Q: The target is a flagellar protein from Bacillaceae.

Target sequence: MSEAQKLLTNLLLLTEEIIQQANAIHPSMKENAPKQLERVQSLLDQRECVIKELDALLKLRRNEDGGQQALRWNEDEQQQIKRLQTLERTLQVKMGSLHQSFSKQMHRIHETKSMSKKYIAAYQTIATDGSFIDKRK

Starting nanobody, numbered sequentially along its chain: QVQLQESGGGLVQPGGSLRLSCAASGTTVSDFPMGWYRQAPGKERELVASIFPNGFKNYAESVEGRFTISRDNVKNTLYLQMNSLKPEDTAMYYCRDRGTNSWGQGTQVTVSS

Computed backbone of the complex, before any changes:
């Protein structure tokens, strides 16, 4: 398994776990145990670390391949990214709903939506410059 | 080739303790989320505990407070400390690497008076 595949796998598994934990959070903050929110925040922090590692790997990959190859995901990575995009949409909907319910205290959870947009945009930018993983070229 | 080998199961009285081990090869116990699962006769396999690369741990409600998942990166081994065992904990226990979707062969835990 390549380093990129390991990072994408962890990102998928983290995102799935965050969705599961977020689904257990009650919309009224008073009805949740404090550790439930701490668990979600810890997973979001780990997810951010994985995203940063992936960004660093992609920069290195572009430099080594002279640009063209560094912009392409292999077939396995493409499948992981498609799954991740689906999970990202689900996560954004859930975090948005919780943010509306919690307002001020969910500020760090709302940052996940901003980070998710940044991550997806980076993928789409790379895909539109590449040849095979772009929006169905 | 990923291999996971469980050990430490056995027969124990209610209230007793056991420590399960899962020795890993072909994978690193800190690379991906790992977990312990169990399957009692006539029941579906269920998650007991999981540990993520950053150390985040999750437990089934039925074992929280009694079981502790841990790992030793030097020995490349996953552990499950099981305290205050109940007859309902009787099952075959399996180690899983979620990143590679690899399973061990299992170790039997039997809690009986």
């Amino acid at each position: 398994m390549s380093e990129a595949q390991k990072l994408l796998t962890n990102l998928l598994l983290l995102t799935e776990e965050i969705i599961q934990q977020a689904n257990a959070i009650h919309p009224s903050m008073k009805e949740n145990a404090p550790k439930q929110l701490e668990r979600v925040q810890s997973l979001l922090d780990q997810r951010e670390c994985v995203i940063k590692e992936l960004d660093a790997l992609l920069k290195l990959r572009r430099n080594e391949d002279g640009g063209q190859q560094a912009l392409r995901w292999n077939e396995d990575e493409q499948q992981q990214i498609k799954r991740l995009q689906t999970l990202e949409r689900t996560l954004q909907v859930k975090m948005g709903s919780l943010h509306q319910s919690f307002s001020k205290q969910m500020h760090r959870i709302h940052e996940t939506k901003s980070m998710s947009k940044k991550y997806i945009a980076a993928y789409q930018t790379i895909a539109t410059d590449g040849s095979f993983i772009d929006k169905r070229k | 080739q990923v291999q996971l080998q469980e050990s430490g199961g056995g027969l124990v009285q209610p209230g007793g303790s056991l420590r399960l081990s899962c020795a890993a090869s072909g994978t690193t116990v800190s690379d991906f989320p790992m977990g312990w699962y169990r399957q009692a006769p006539g029941k579906e396999r269920e998650l007991v505990a999981s540990i993520f690369p950053n150390g985040f741990k999750n437990y089934a409600e039925s074992v929280e407070g009694r079981f502790t998942i841990s790992r030793d990166n030097v020995k490349n081994t996953l552990y499950l400390q099981m305290n205050s065992l109940k007859p309902e904990d009787t099952a075959m226990y399996y180690c899983r690497d979620r990143g590679t979707n690899s399973w061990g062969q299992g170790t039997q835990v039997t809690v009986s008076s």

All structures and changes in binding here are computed predictions, not laboratory measurements.

What does the replacement F32→W in the nanobody's CDR1 do?

A: F32 rests against the target's M1, K6, T9 and N10. With tryptophan there, predicted binding is much weaker, and no reliable pose emerges. The larger double ring may not fit the space that phenylalanine occupies. The starting design remains the running best.

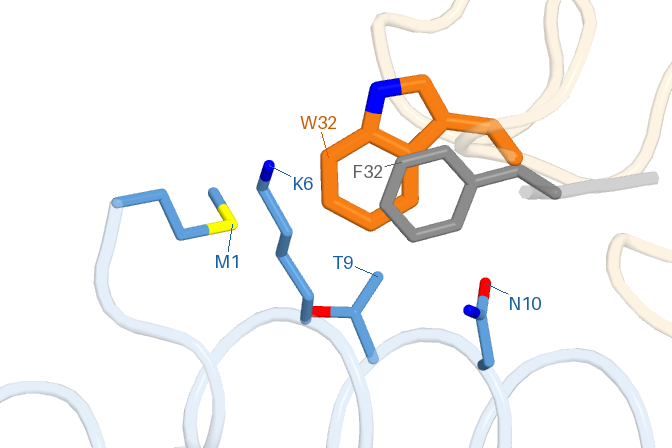
F32→W beside target M1, K6, T9 and N10, with the old side chain in gray, the new one in orange and target residues in blue. Dashes in these pictures mark polar contacts in a single prediction; the text follows the consensus of the predictions, so the two can differ.

Q: What about F52→Y, N54→P and R98→Y together?

A: In CDR2, F52 touches target L14 and E17, and N54 hydrogen-bonds to target Q46; in CDR3, R98 lies against target L13. Predicted affinity decreases, so the mutant is set aside. Y52 adds a hydrogen bond to target E17 and Y98 still meets L13, but P54 touches Q46 without bonding, and the binder's F32 loses target N10. Those losses may outweigh the gain, though no single replacement can be blamed.

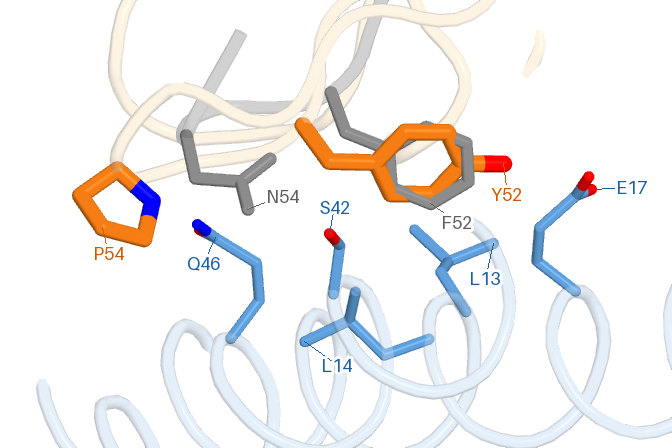
F52→Y and N54→P with target L13, L14, E17 and Q46.

Q: How does P53→Y fare?

A: This CDR2 proline only grazes target N10 and Q46. Predicted binding is reduced, and proline stays. Y53 reaches target V50 and E53, hydrogen-bonding to the latter, and makes a backbone hydrogen bond to Q46, while the binder's N54 loses its own bond to Q46. Removing the rigid proline may reshape the loop at a cost the new contacts do not repay.

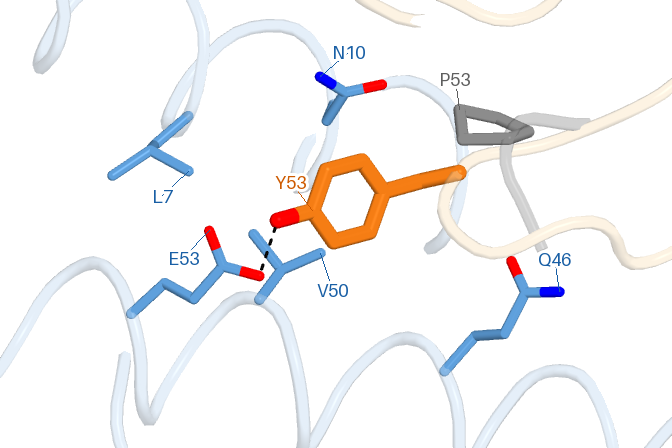
P53→Y with target N10, Q46, V50 and E53.

Q: And F32→Y?

A: The original ring contacts target M1, K6, T9 and N10. Adding a hydroxyl is predicted to be deleterious, so F32 is kept. Tyrosine loses N10 while retaining the other partners, perhaps because the ring shifts to accommodate its polar tip.

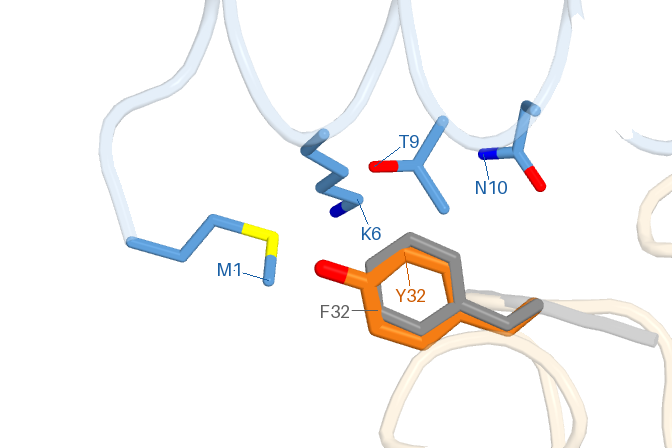
F32→Y among target M1, K6, T9 and N10.

Q: What happens with F32→K, N54→L and F56→S?

A: F32 sits against target M1, K6, T9 and N10, N54 bonds to target Q46, and F56 in CDR2 leans on target R39 and L43. Predicted affinity decreases sharply, and the running best is unchanged. The mutant cannot be placed with confidence. Stripping away aromatic surface in both loops, along with a hydrogen-bonding amide, is a plausible cause.

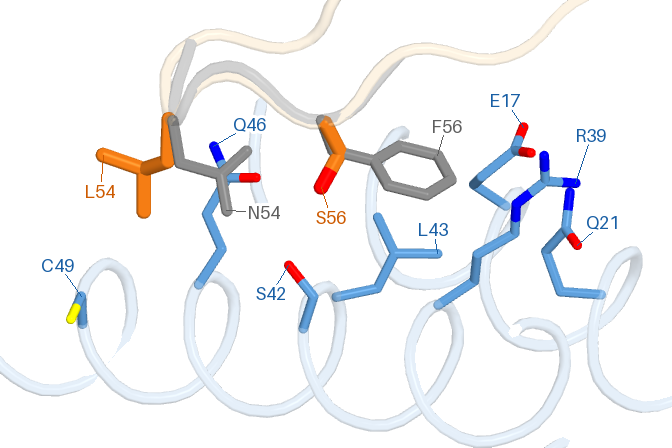
N54→L and F56→S, laid onto the earlier design's pose, near target R39, L43 and Q46.

Q: What does P33→K do?

A: P33, in CDR1, touches target L13. Predicted binding is stronger, and this mutant becomes the running best. K33 forms a salt bridge with target E17, and that pairing of opposite charges probably drives the gain. Other contacts shift too: F52 reaches target L13, K57 makes a backbone hydrogen bond to target R39, and R98 pairs with target E16, while the framework's E64 loses its salt bridge to R39.

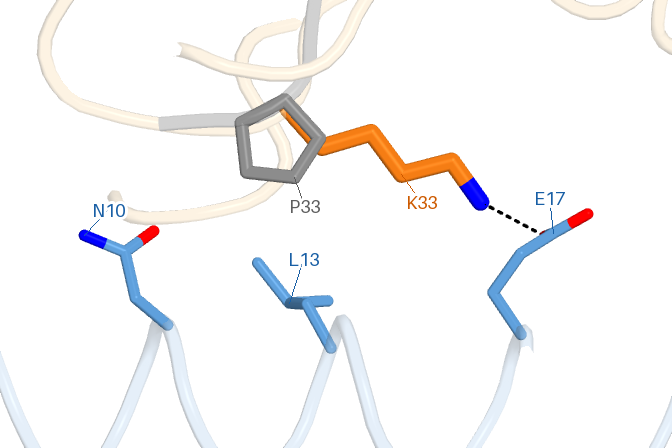
P33→K with target N10, L13 and E17.

Q: How about combining D31→Y, F52→I and G99→S?

A: D31 in CDR1 has a salt bridge to target K6 and a backbone hydrogen bond to N10. F52 covers target L13, L14 and E17, and G99 in CDR3 skims target M1, T9 and L13. The combination is predicted to destabilize the complex greatly and is dropped. There is no trustworthy pose to interpret, although losing the charge at 31 or the ring at 52 could contribute.

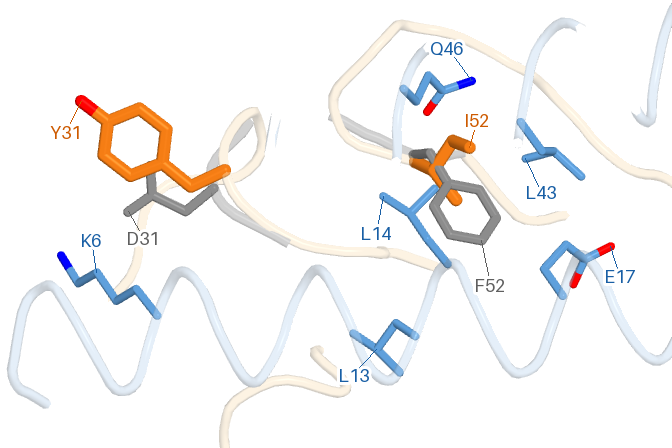
F52→I and D31→Y, laid onto the earlier design's pose, with target K6, L13, L14 and E17.

Q: What about R98→Y alone?

A: R98 now lies against target L13 and forms a salt bridge with target E16. Predicted affinity increases, so Y98 joins K33 in the running best. Tyrosine keeps the L13 contact and gives up the salt bridge, suggesting that an aromatic face suits this leucine better than arginine does. Its earlier appearance, with other replacements and without K33, was a poor guide to its value here.

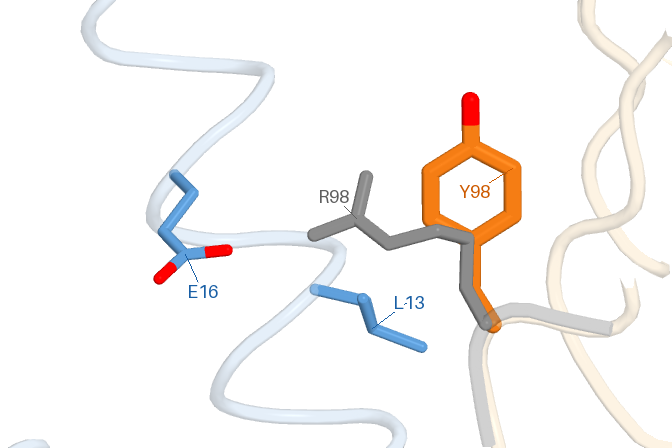
R98→Y beside target L13 and E16.

Q: And N58→S?

A: N58, in CDR2, only brushes target E17, Q21 and R39. Predicted binding is essentially unchanged, and asparagine stays. Serine is just as peripheral, which may explain the result, although the binder's F56 loses a contact with target E17.

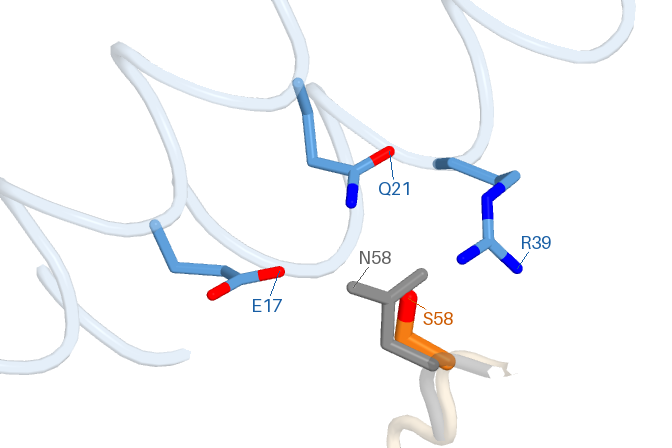
N58→S near target E17, Q21 and R39.

Q: What comes of D31→E, N54→G and T100→R?

A: In the running best, D31 has only its backbone hydrogen bond to target N10, N54 bonds to target Q46, and T100 in CDR3 has no lasting partner. Predicted binding is improved, and all three replacements are carried forward. E31 keeps the backbone bond and lies along target K6, forming a salt bridge. G54 scarcely reaches Q46. R100 meets target M1, though its positive charge comes close to that of K6. The added contacts may outweigh that repulsion and the lost bond, but this mutant cannot apportion the credit.

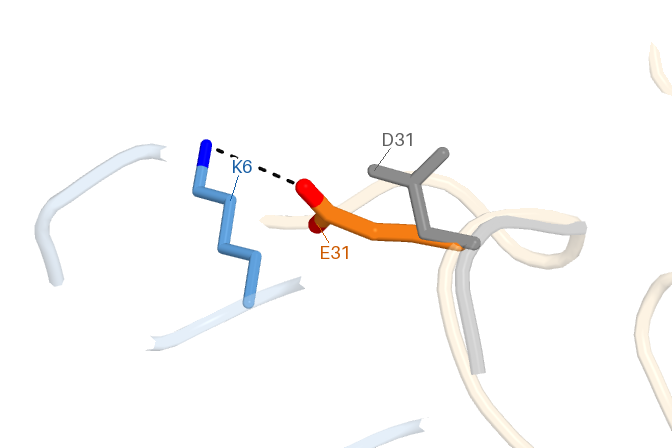
D31→E beside target K6.

Q: How do F52→N, G54→H and N58→E fare?

A: F52 covers target L13, L14 and E17, G54 grazes target Q46, and N58 now hydrogen-bonds to target R39. Predicted binding is weaker, so none is kept. N52 hydrogen-bonds to target E17 and Q46, H54 touches Q46, and E58 loses the R39 bond and merely skirts target Q20 and Q21. The new polar contacts may be a poor exchange for a ring against the leucines.

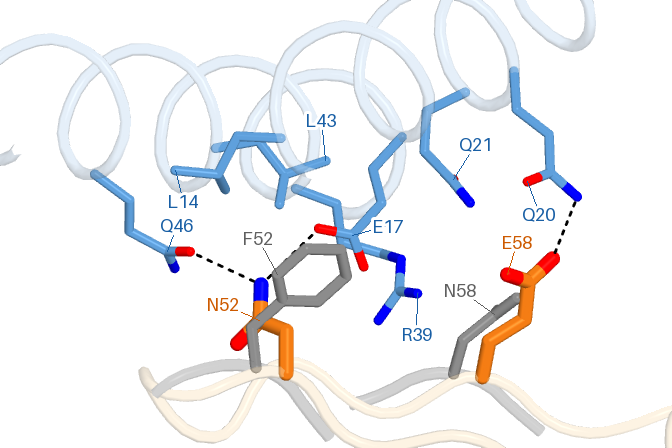
F52→N and N58→E with target L14, E17, Q21, R39 and Q46.

Q: What about F52→Y with G55→N and N58→Q?

A: F52 contacts target L13, L14 and E17, N58 bonds to target R39, and G55 in CDR2 makes no consistent contact. Predicted affinity decreases steeply, leaving the running best as it is. Y52 keeps its neighbors and adds hydrogen bonds to target E17 and the L13 backbone. Q58 bonds to E17 instead of R39, and N55 finds no partner. These contacts do not explain so large a loss; the loop might need glycine's flexibility at 55.

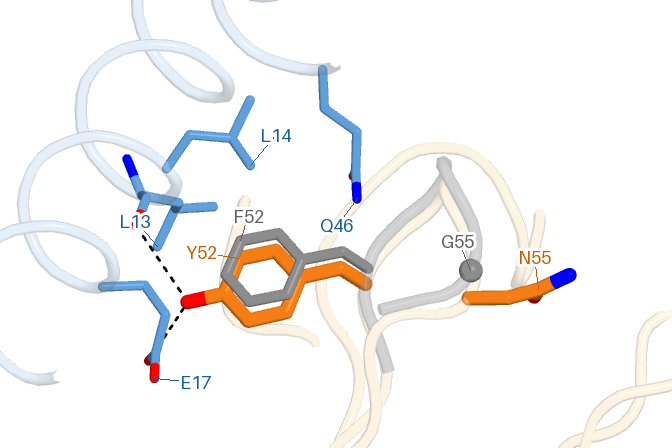
F52→Y and G55→N with target L13, L14, E17 and Q46.

Q: And F52→Y with F56→T and Y98→R?

A: F52 rests on target L13, L14 and E17, F56 spans target E17, Q21, R39 and L43, and Y98 meets target L13. This set is predicted to be strongly deleterious and is discarded. Y52 again adds its hydrogen bonds and also reaches target L43, while R98 still touches L13. T56 bonds to target S42 and Q46 but retains only L43 from the ring's partners, and the binder's K57 loses its backbone bond to R39. Losing the aromatic surfaces at 56 and 98 probably contributes.

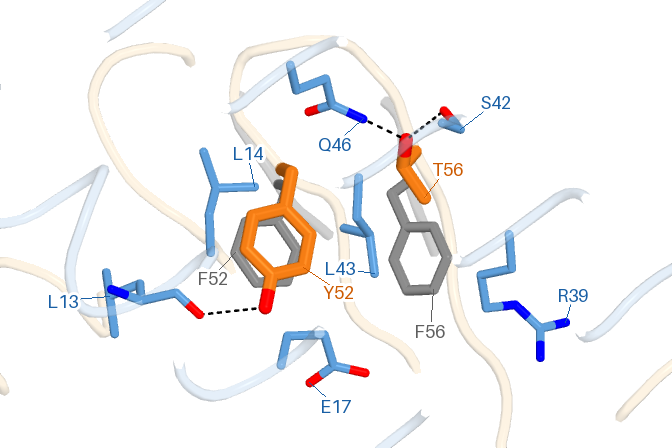
F52→Y and F56→T with target L13, E17, R39, S42, L43 and Q46.

Q: What does reverting E31→D do?

A: E31 lies along target K6, with a salt bridge to it and a backbone hydrogen bond to target N10. The reversion is predicted to be roughly neutral, and E31 stays. Aspartate makes both bonds as well, so either acid seems to serve. The earlier gain therefore probably owes more to N54→G, T100→R or both.

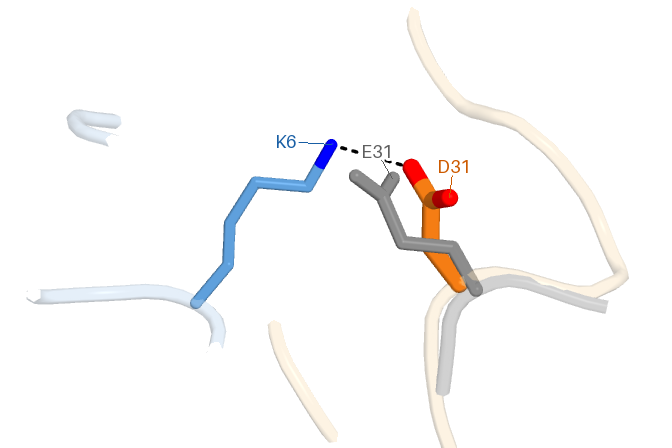
E31→D next to target K6.

Q: What happens with E31→Y, F32→I and K33→M?

A: E31 pairs with target K6, F32 nestles among target M1, K6, T9 and N10, and K33 touches target L13 and pairs with E17. Predicted binding is greatly reduced, so CDR1 is left intact. No dependable pose results, plausibly because both salt bridges and the ring between them disappear at once.

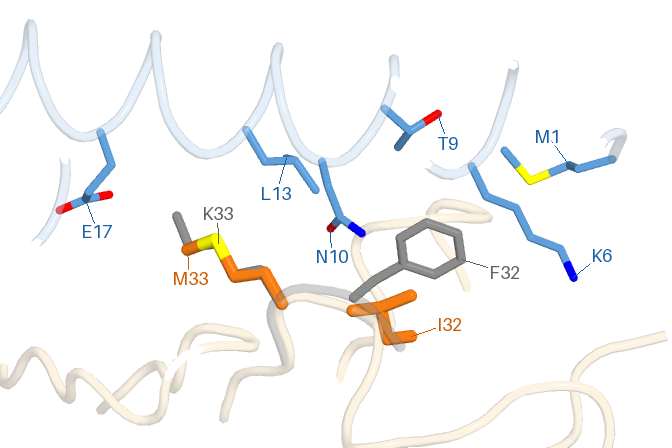
F32→I and K33→M, laid onto the earlier design's pose, with target K6, T9, N10, L13 and E17.

Q: How about F56→W?

A: F56 lies across target E17, Q21, R39 and L43. Predicted affinity is about the same, and phenylalanine is retained. Tryptophan keeps those contacts and hydrogen-bonds to the R39 backbone, while the binder's F52 gains target L43. This site apparently has room for a larger ring without rewarding it.

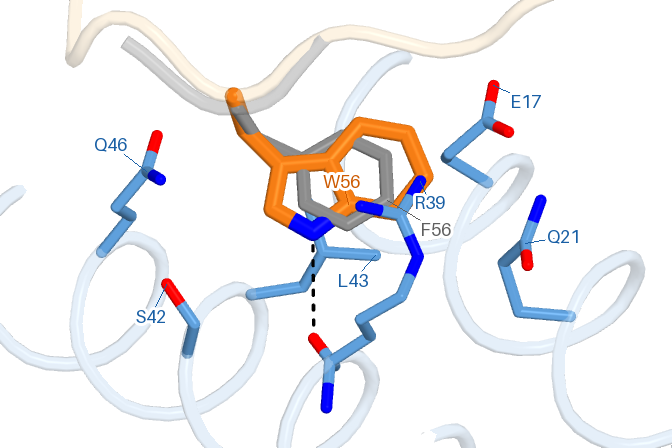
F56→W with target E17, Q21, R39 and L43.

Q: What does F32→M do?

A: F32 touches target M1, K6, T9 and N10. Methionine is predicted to destabilize the complex and is not adopted. It holds only T9, and the binder's E31 no longer lies snugly along K6. N58 gains a hydrogen bond to target E17 and R100 is no longer near K6's charge, but a flexible chain seems unable to fill the site as the flat ring does.

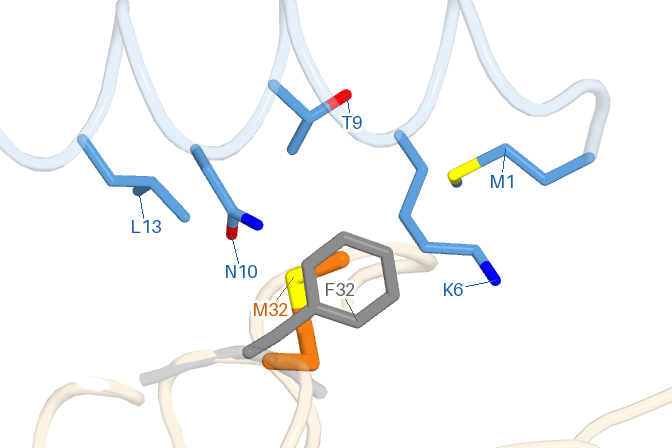
F32→M among target M1, K6, T9 and N10.

Q: Which design is best overall?

A: It carries D31→E, P33→K, N54→G, R98→Y and T100→R. Its predicted binding is much stronger than the starting design's, and its interface is modelled with confidence.

Final sequence: QVQLQESGGGLVQPGGSLRLSCAASGTTVSEFKMGWYRQAPGKERELVASIFPGGFKNYAESVEGRFTISRDNVKNTLYLQMNSLKPEDTAMYYCRDYGRNSWGQGTQVTVSS

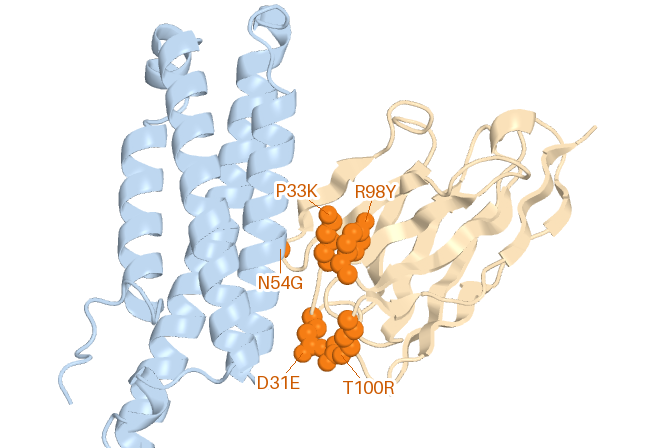
The whole final complex, with the target in pale blue, the binder in pale orange and side chains that differ from the start as orange spheres.

Q: What does this target want from a binder?

A: The predictions favor aromatic rings against its helices, flanked by complementary charges. In CDR1, that means either acid at 31 for target K6, phenylalanine at 32 for target M1, K6, T9 and N10, and lysine at 33 for target E17. In CDR2, they favor phenylalanine at 52 over target L13 and L14, and phenylalanine or tryptophan at 56 against target R39 and L43, with the binder's K57 and N58 hydrogen-bonding to R39. In CDR3, tyrosine at 98 suits target L13. The binder's G54 and R100 are supported only as part of a combination.

The predictions argue against tryptophan, tyrosine or methionine at 32, and tyrosine at 53. Every mutant that replaces F52 also has weaker predicted binding, though none changes it alone. Extra hydrogen bonds are no assurance of higher predicted affinity, especially when they come at the expense of an aromatic contact.